The target was the LINE-1 retrotransposable element ORF1 protein from Laurasiatheria.

Target sequence: MQNTITEIKNSLKAANSRIQQAEERISGAEDRLEEITNVEQKREKRLKRNEESLRELWDNVKRTNIHITGVPEGEEKEKETEKIFQEIIAENFPHMGKESLTQIQEAQRVSHKINPRRNTPRHIVIKLTKTKDKEKILKAAREEKQITYKGTPIRLLADFSAETLQARRKWHDILNVMKGKNLQPRLLDPARLSFRFEGEIKTFTDKQKLREFSNTKPTLKQILKELL

Starting nanobody, numbered sequentially along its chain: QVQLVESGGGLVQAGGSLRLSCAASGFTISTLTIWWYRQAPGKEREWVAAIRSRDGRTWYADSVKGRFTISRDNAKNTVYLQMNSLKPEDTAVYYCNVAIREDDYYSESYWGQGTQVTVSA

This is the structural model for those sequences.
């Protein structure tokens, strides 16, 4: 009986030692996991910063460009693409034209090949010499609400980078829901959501920050719960 | 609530005339451009005419130029399409349309339910 008690005590002592060693190894693994997590968070922040900088660079390169959609293929066969742009300005903004001659650096279709699988005309890109001229034209286009060429609808758009366009498109479903709830949303340059909430104008650059804000506001959380 | 309602369609013999109406509600046409489109059976919808109500300027597709006249009555909030010298090729459902730009990338487009025009030989 005494030998059996001693064997049990020794086995228990060995088991406790192994448990303590296991706990130390678990603690060491938890420390390494925390370090890896911290490194990954720093890397992710730097990647996001670099993506923002690249987006800003591309938007600056395209800063004076106007993108025109909806002009039928073949219009440039009888006249230069520059002439088409001047006709659009004269049709839609007659008070702008004669006093302020807009200087065009380049005017062309987006690509030289027609893609037969696409059922819409290729876009026209107009590169202006001055950013002020682009901003004046795009402001006038927003105030008119409707822009036409030979009576058919066209659009005049800023020529944003692909990354900026993608960021703007990510807000579209939220914009639609907020319009339906009378929050008066707007999409600001480059890709910022703005809306009126509780008498103040709120602006957000990404969906995560909007989600964090909405979590503190029960009515807004209810409105947006399917989208965030 | 934006709404467009077409009326005035019917059956007519070639060489005849019809007058279509597009009554607008929920918005005022006086500062907007209103479009007429048509869609023949088995064909894509095609543009016919436009009027910019603010100054009355009009545009026409080549296929209808000289035969169709678009007009508006801002007091009645209504756009008209006078169709003369009708041909069997003009047989289609005629739609009026308004498209309003909301922002740089988004527009609302509103269509009527259409009115049938049939031109017999």
């Amino acid at each position: 009986m005494q030998n059996t008690i001693t064997e049990i005590k020794n086995s228990l002592k060995a088991a406790n030692s192994r448990i303590q060693q296991a706990e130390e190894r678990i603690s060491g693994a938890e420390d390494r996991l925390e370090e890896i997590t911290n490194v990954e968070q720093k890397r992710e922040k730097r990647l996001k910063r670099n993506e923002e900088s690249l987006r800003e660079l591309w938007d600056n390169v395209k800063r004076t460009n106007i993108h025109i959609t909806g002009v039928p293929e073949g219009e440039e066969k009888e006249k230069e693409t520059e002439k088409i742009f001047q006709e659009i300005i004269a049709e839609n903004f007659p008070h702008m034209g004669k006093e302020s001659l807009t200087q065009i650096q380049e005017a062309q279709r987006v690509s030289h090949k027609i893609n037969p699988r696409r059922n819409t005309p290729r876009h026209i890109v107009i590169k202006l010499t001055k950013t002020k001229d682009k901003e004046k034209i795009l402001k006038a286009a927003r105030e008119e609400k409707q822009i036409t060429y030979k009576g058919t609808p066209i659009r005049l758009l800023a020529d944003f980078s692909a990354e900026t366009l993608q960021a703007r498109r990510k807000w579209h479903d939220i914009l639609n829901v907020m319009k339906g709830k009378n929050l008066q949303p707007r999409l600001l340059d480059p890709a910022r959501l703005s809306f009126r909430f509780e008498g103040e104008i709120k602006t957000f650059t990404d969906k995560q920050k909007l989600r964090e804000f909405s979590n503190t506001k029960p009515t807004l959380k209810q409105i947006l719960k399917e989208l965030l | 609530q934006v709404q467009l309602v077409e009326s005035g369609g019917g059956l007519v013999q070639a060489g005849g005339s019809l007058r279509l109406s597009c009554a607008a509600s929920g918005f005022t046409i006086s500062t907007l451009t209103i479009w007429w489109y048509r869609q023949a059976p088995g064909k894509e919808r095609e543009w016919v005419a436009a009027i910019r109500s603010r100054d009355g300027r009009t545009w026409y597709a080549d296929s209808v130029k000289g035969r169709f006249t678009i007009s508006r009555d801002n007091a009645k909030n209504t756009v008209y399409l006078q169709m003369n010298s009708l041909k069997p090729e003009d047989t289609a459902v005629y739609y009026c349309n308004v498209a309003i730009r909301e922002d740089d990338y988004y527009s609302e487009s509103y269509w009527g339910q259409g009115t049938q025009v049939t031109v017999s030989a």

However plausible, the structures and binding effects that follow were computed, not measured.

## Round 1: R52K

We begin with R52K in the nanobody's CDR2, which weakened predicted binding. Arginine had hydrogen-bonded to the backbone of target E91, and with lysine no reliable complex emerged. The shorter side chain may have struggled to replace that bond. The starting design remained the current lead.

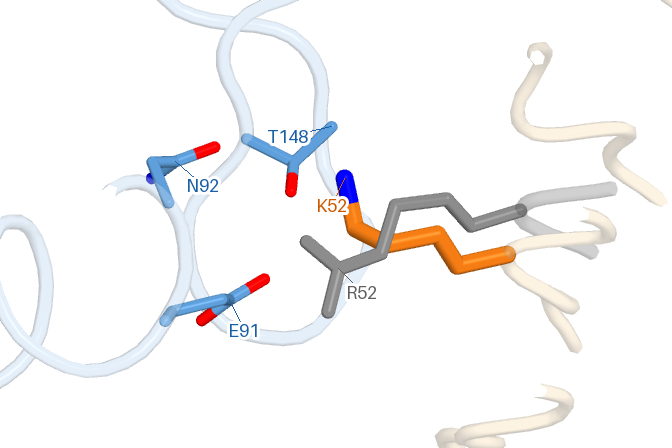
R52K beside target E91, N92 and T148, with the old side chain gray, the new one orange and target residues blue. These views use one predicted model apiece and draw its polar contacts as dashes; a bond that most other predictions lack is treated as absent in the text.

## Round 2: Y105P

With Y105P in CDR3, predicted affinity rose. Tyrosine had rested against target L157 and L165; proline instead met target R168 and kept the backbone hydrogen bond to R155. Its ring may have stiffened the loop usefully, outweighing the loss of binder R101's packing on target K145 and binder D104's salt bridge to target R142. This became the current lead.

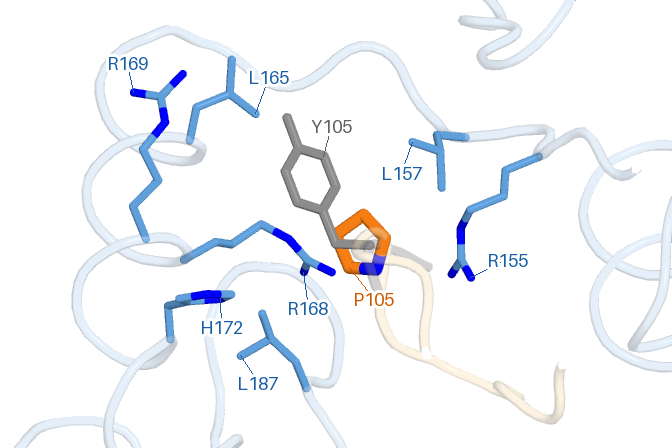
Y105P among target R155, L157, L165 and R168.

## Round 3: A99P

Another CDR3 proline, A99P, made the modelled interaction far weaker. Alanine's backbone had hydrogen-bonded to target Q146, and the variant could not be placed with confidence. Proline possibly restricted the backbone in a way this stretch could not accommodate. The substitution was dropped.

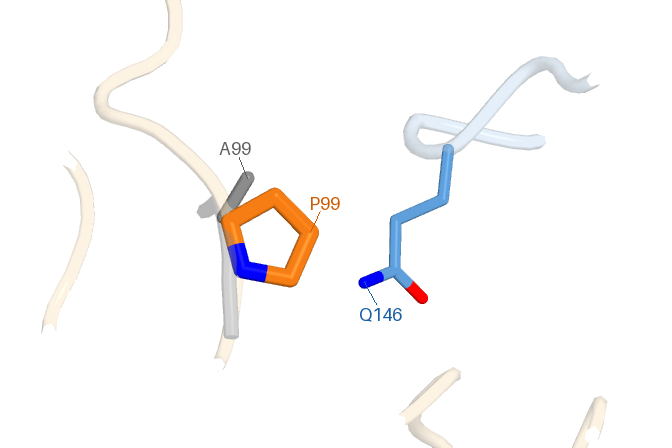
A99P near target Q146, with the variant laid onto the earlier pose.

## Round 4: R101F

Predicted binding fell sharply with R101F, also in CDR3. Arginine had sat near target R155, so removing a positive charge might have relieved repulsion. Yet phenylalanine gave no dependable binding arrangement, leaving the loss unexplained by the contacts. The current lead stood.

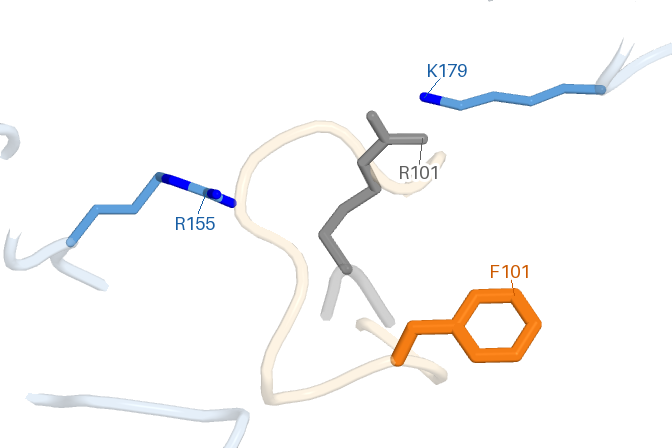
R101F superimposed on the earlier pose, with target R155 and K179.

## Round 5: E108M

The CDR3 substitution E108M left predicted binding essentially unchanged. Glutamate had made no consistent target contact, and methionine only grazed target K179. The hydrophobic side chain apparently found little to bury itself against, and it was not kept.

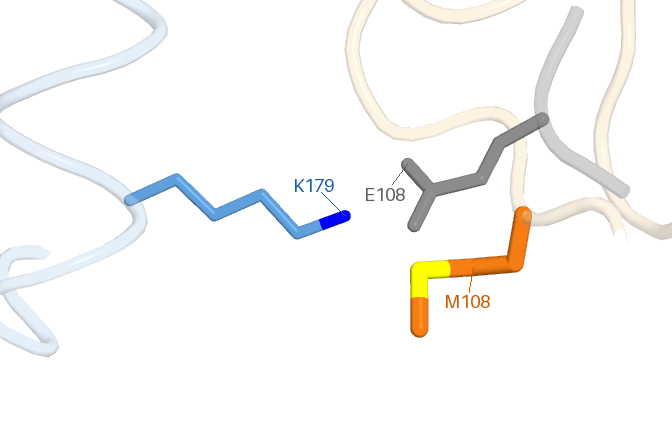
E108M near target K179, with the old binder laid onto the new pose.

## Round 6: R57F and Y106I

A variant pairing R57F in CDR2 with Y106I in CDR3 was expected to be a much weaker binder. Binder R57 had lacked a stable partner, whereas Y106 had leaned on target H172. No convincing complex remained. Losing the flat ring against histidine was a plausible cause, but neither substitution was tested alone, and both were discarded.

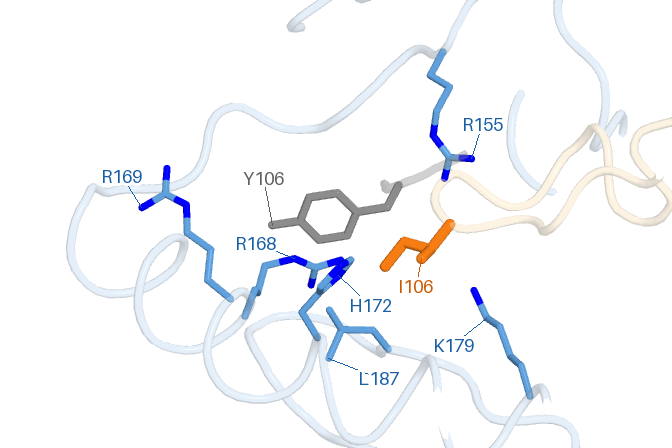
Y106I overlaid on the earlier pose, near target R168, R169, H172 and K179.

## Round 7: L32T and R52S

Next came L32T in CDR1 with R52S in CDR2, and predicted affinity fell steeply. Leucine had packed against target Q146, and arginine had bonded to the backbone of target E91. The variant's placement was uncertain. Small polar side chains might have fallen short of either partner, though their effects could not be separated. Neither was retained.

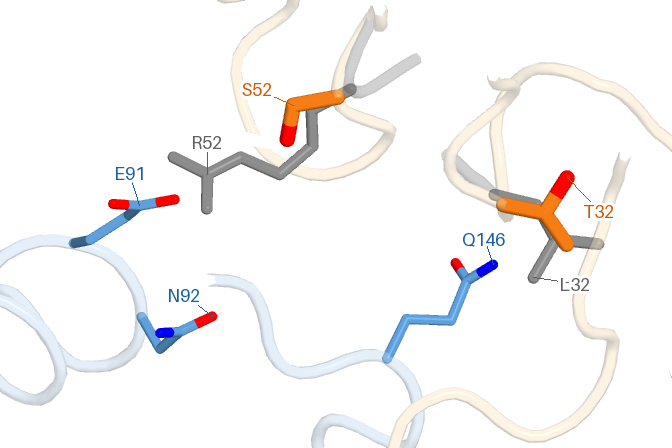
L32T and R52S laid onto the earlier pose, with target E91, N92 and Q146.

## Round 8: L32F

On its own, L32F in CDR1 greatly reduced predicted binding. Leucine's fit against target Q146 gave way to a complex that could not be modelled reliably. Since phenylalanine is also hydrophobic, size and shape probably mattered here. Leucine stayed.

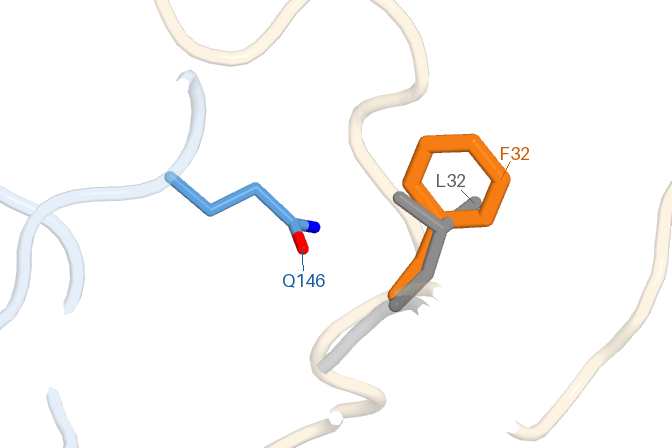
L32F beside target Q146, superimposed on the earlier pose.

## Round 9: E102Y

The modelled interaction got stronger with E102Y in CDR3. Glutamate had held no lasting contact, while tyrosine brushed target R142, K145 and K179, and binder I100 gained packing against target K145. An aromatic ring can lie along such long, positively charged side chains, but these touches were light, so the benefit may have come partly from settling the loop. E102Y joined Y105P in the current lead.

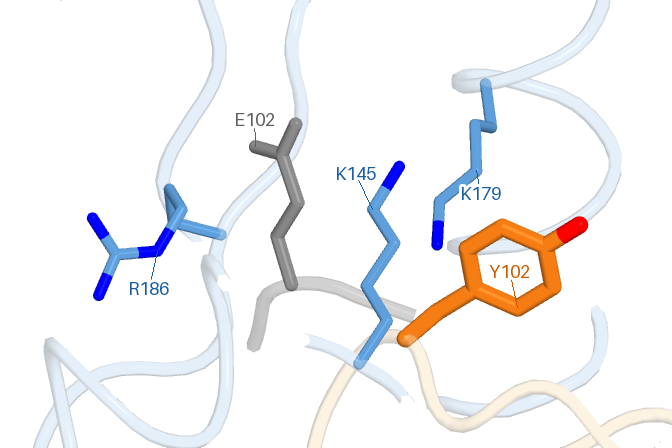
E102Y with target K145, K179 and R186.

## Round 10: A99P

A99P returned on the updated lead, and predicted binding was again far weaker. This time the backbone hydrogen bond to target Q146 visibly survived, presumably through the carbonyl, since proline has no amide hydrogen. However, binder I100 lost its packing on target K145, as did binder D104 on target L157. That suggested a disturbance spreading along CDR3, and alanine was retained.

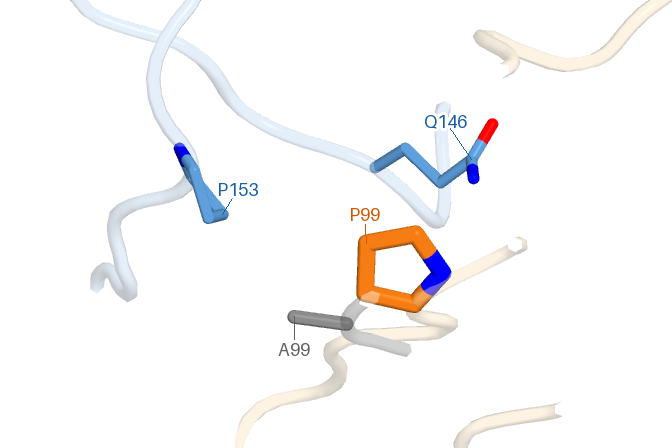
A99P beside target Q146 and P153.

## Round 11: V98L

At the base of CDR3, V98L left predicted affinity about where it was. Valine and leucine both only skimmed target Q146, so the extra carbon seemed to add no useful packing. The current lead kept valine.

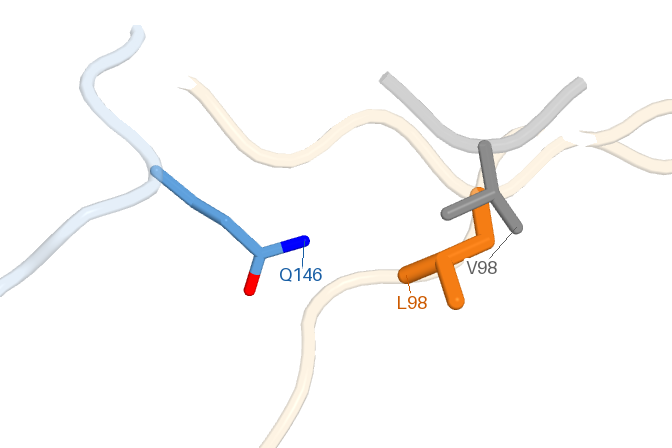
V98L next to target Q146.

## Round 12: I100D

Predicted binding was reduced by I100D in CDR3. Isoleucine had packed on target K145, but aspartate found no steady partner despite its complementary charge. The nanobody shifted: the backbone bond with target K145 passed from binder R101 to Y102, and binder D104 left target L157. Binder R54 gained packing on target E144, evidently too little to compensate. Position 100 seemed better served by nonpolar contact with the lysine, and isoleucine stayed.

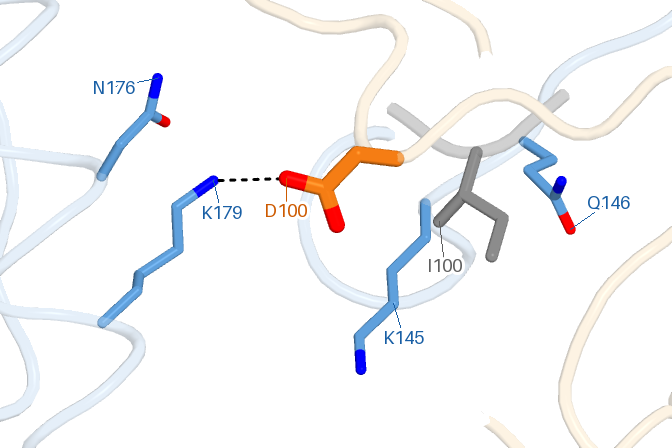
I100D with target K145, Q146, N176 and K179.

## Round 13: I29V and R101Y

Together, I29V in CDR1 and R101Y in CDR3 improved predicted binding. Position 29 had no persistent target contact before or after. Tyrosine at 101 preserved the backbone bond with target K145 and the packing on R155, while removing the positive charge beside that arginine. Binder Y102 gained a backbone hydrogen bond to target R155, and binder D103 and P105 gained packing on target R186 and R169, respectively.

Charge relief was an attractive but incomplete explanation, because phenylalanine had also removed the charge and fared badly. Tyrosine's hydroxyl, the neighbouring Y102 or I29V could have made the difference. Both substitutions entered the current lead.

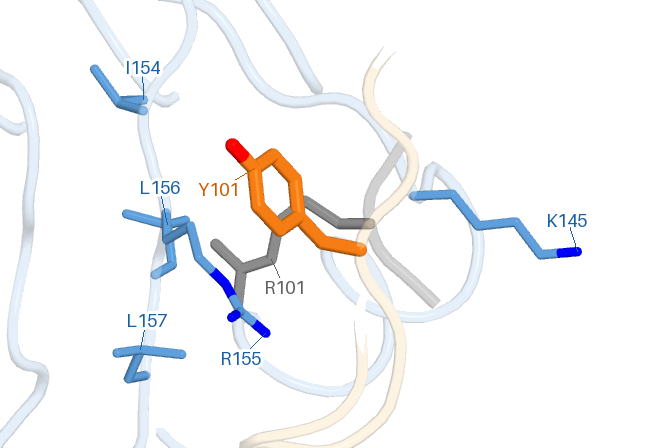
R101Y among target K145, I154, R155 and L157.

## Round 14: R52K

When R52K was revisited in CDR2, predicted binding was roughly unchanged. Lysine traded arginine's bond to the target E91 backbone for hydrogen bonds to target N92 and T148. Binder R57 picked up the E91 backbone, while binder R54 lost its salt bridge to target E144. These exchanges may have balanced out, unlike in the starting design, suggesting that the substitution's cost depended on its background. It was not carried forward.

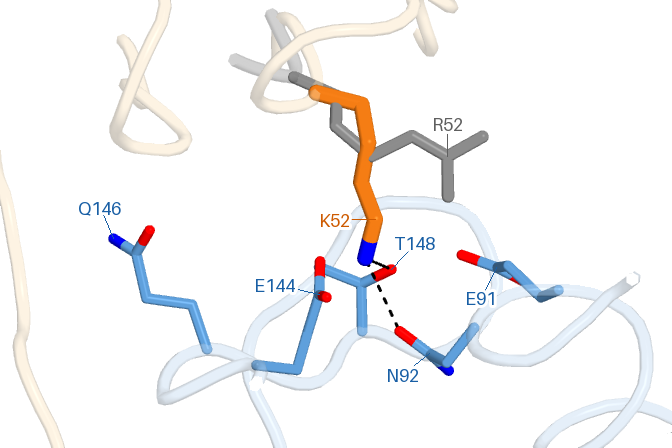
R52K with target E91, N92, E144 and T148.

## The resulting design

The best design came from round 13 and carried I29V, R101Y, E102Y and Y105P. It was expected to be a far stronger binder than the starting nanobody, and its interface was modelled with confidence.

Final sequence: QVQLVESGGGLVQAGGSLRLSCAASGFTVSTLTIWWYRQAPGKEREWVAAIRSRDGRTWYADSVKGRFTISRDNAKNTVYLQMNSLKPEDTAVYYCNVAIYYDDPYSESYWGQGTQVTVSA

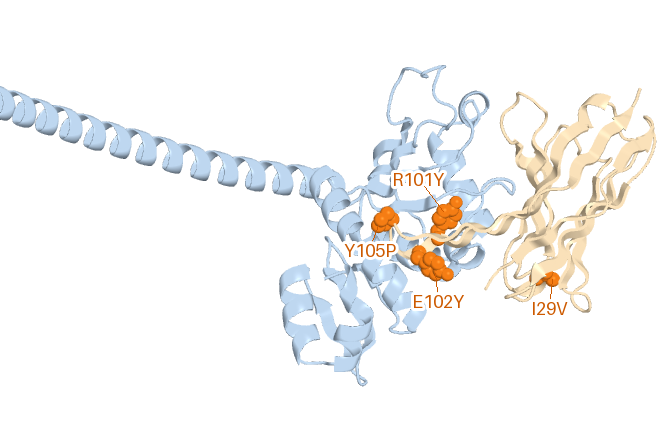
The whole final complex, with the target pale blue, the binder pale orange and side chains that differ from the start as orange spheres.

So what did this target want? The predictions favored a close fit around target K145 and Q146. Binder T33, A99 and Y101 supplied backbone hydrogen bonds there, while the aliphatic L32 and I100 supplied packing. Binder W35, W47 and W59, never varied, covered the target loop from K150 to P153. In CDR2, long, positively charged hydrogen-bond donors at 52 and 54 suited target E91, N92 and E144.

Along CDR3, the predictions favored tyrosines at 101 and 102 beside target R155 and K179, with the caveat that Y101 arrived alongside I29V. They also favored proline at 105 against target R169, and probably an aromatic ring at 106 against target H172 and L175. Acidic residues had a place where they found partners, as binder D103 and E108 finally did with target R186 and K179.

The changes to avoid, by these predictions, were proline at binder position 99, phenylalanine at 32 or 101, aspartate at 100, and the pairs L32T with R52S and R57F with Y106I. Even on this positively charged surface, the models favored preserving loop shape and packing over simply adding opposite charge.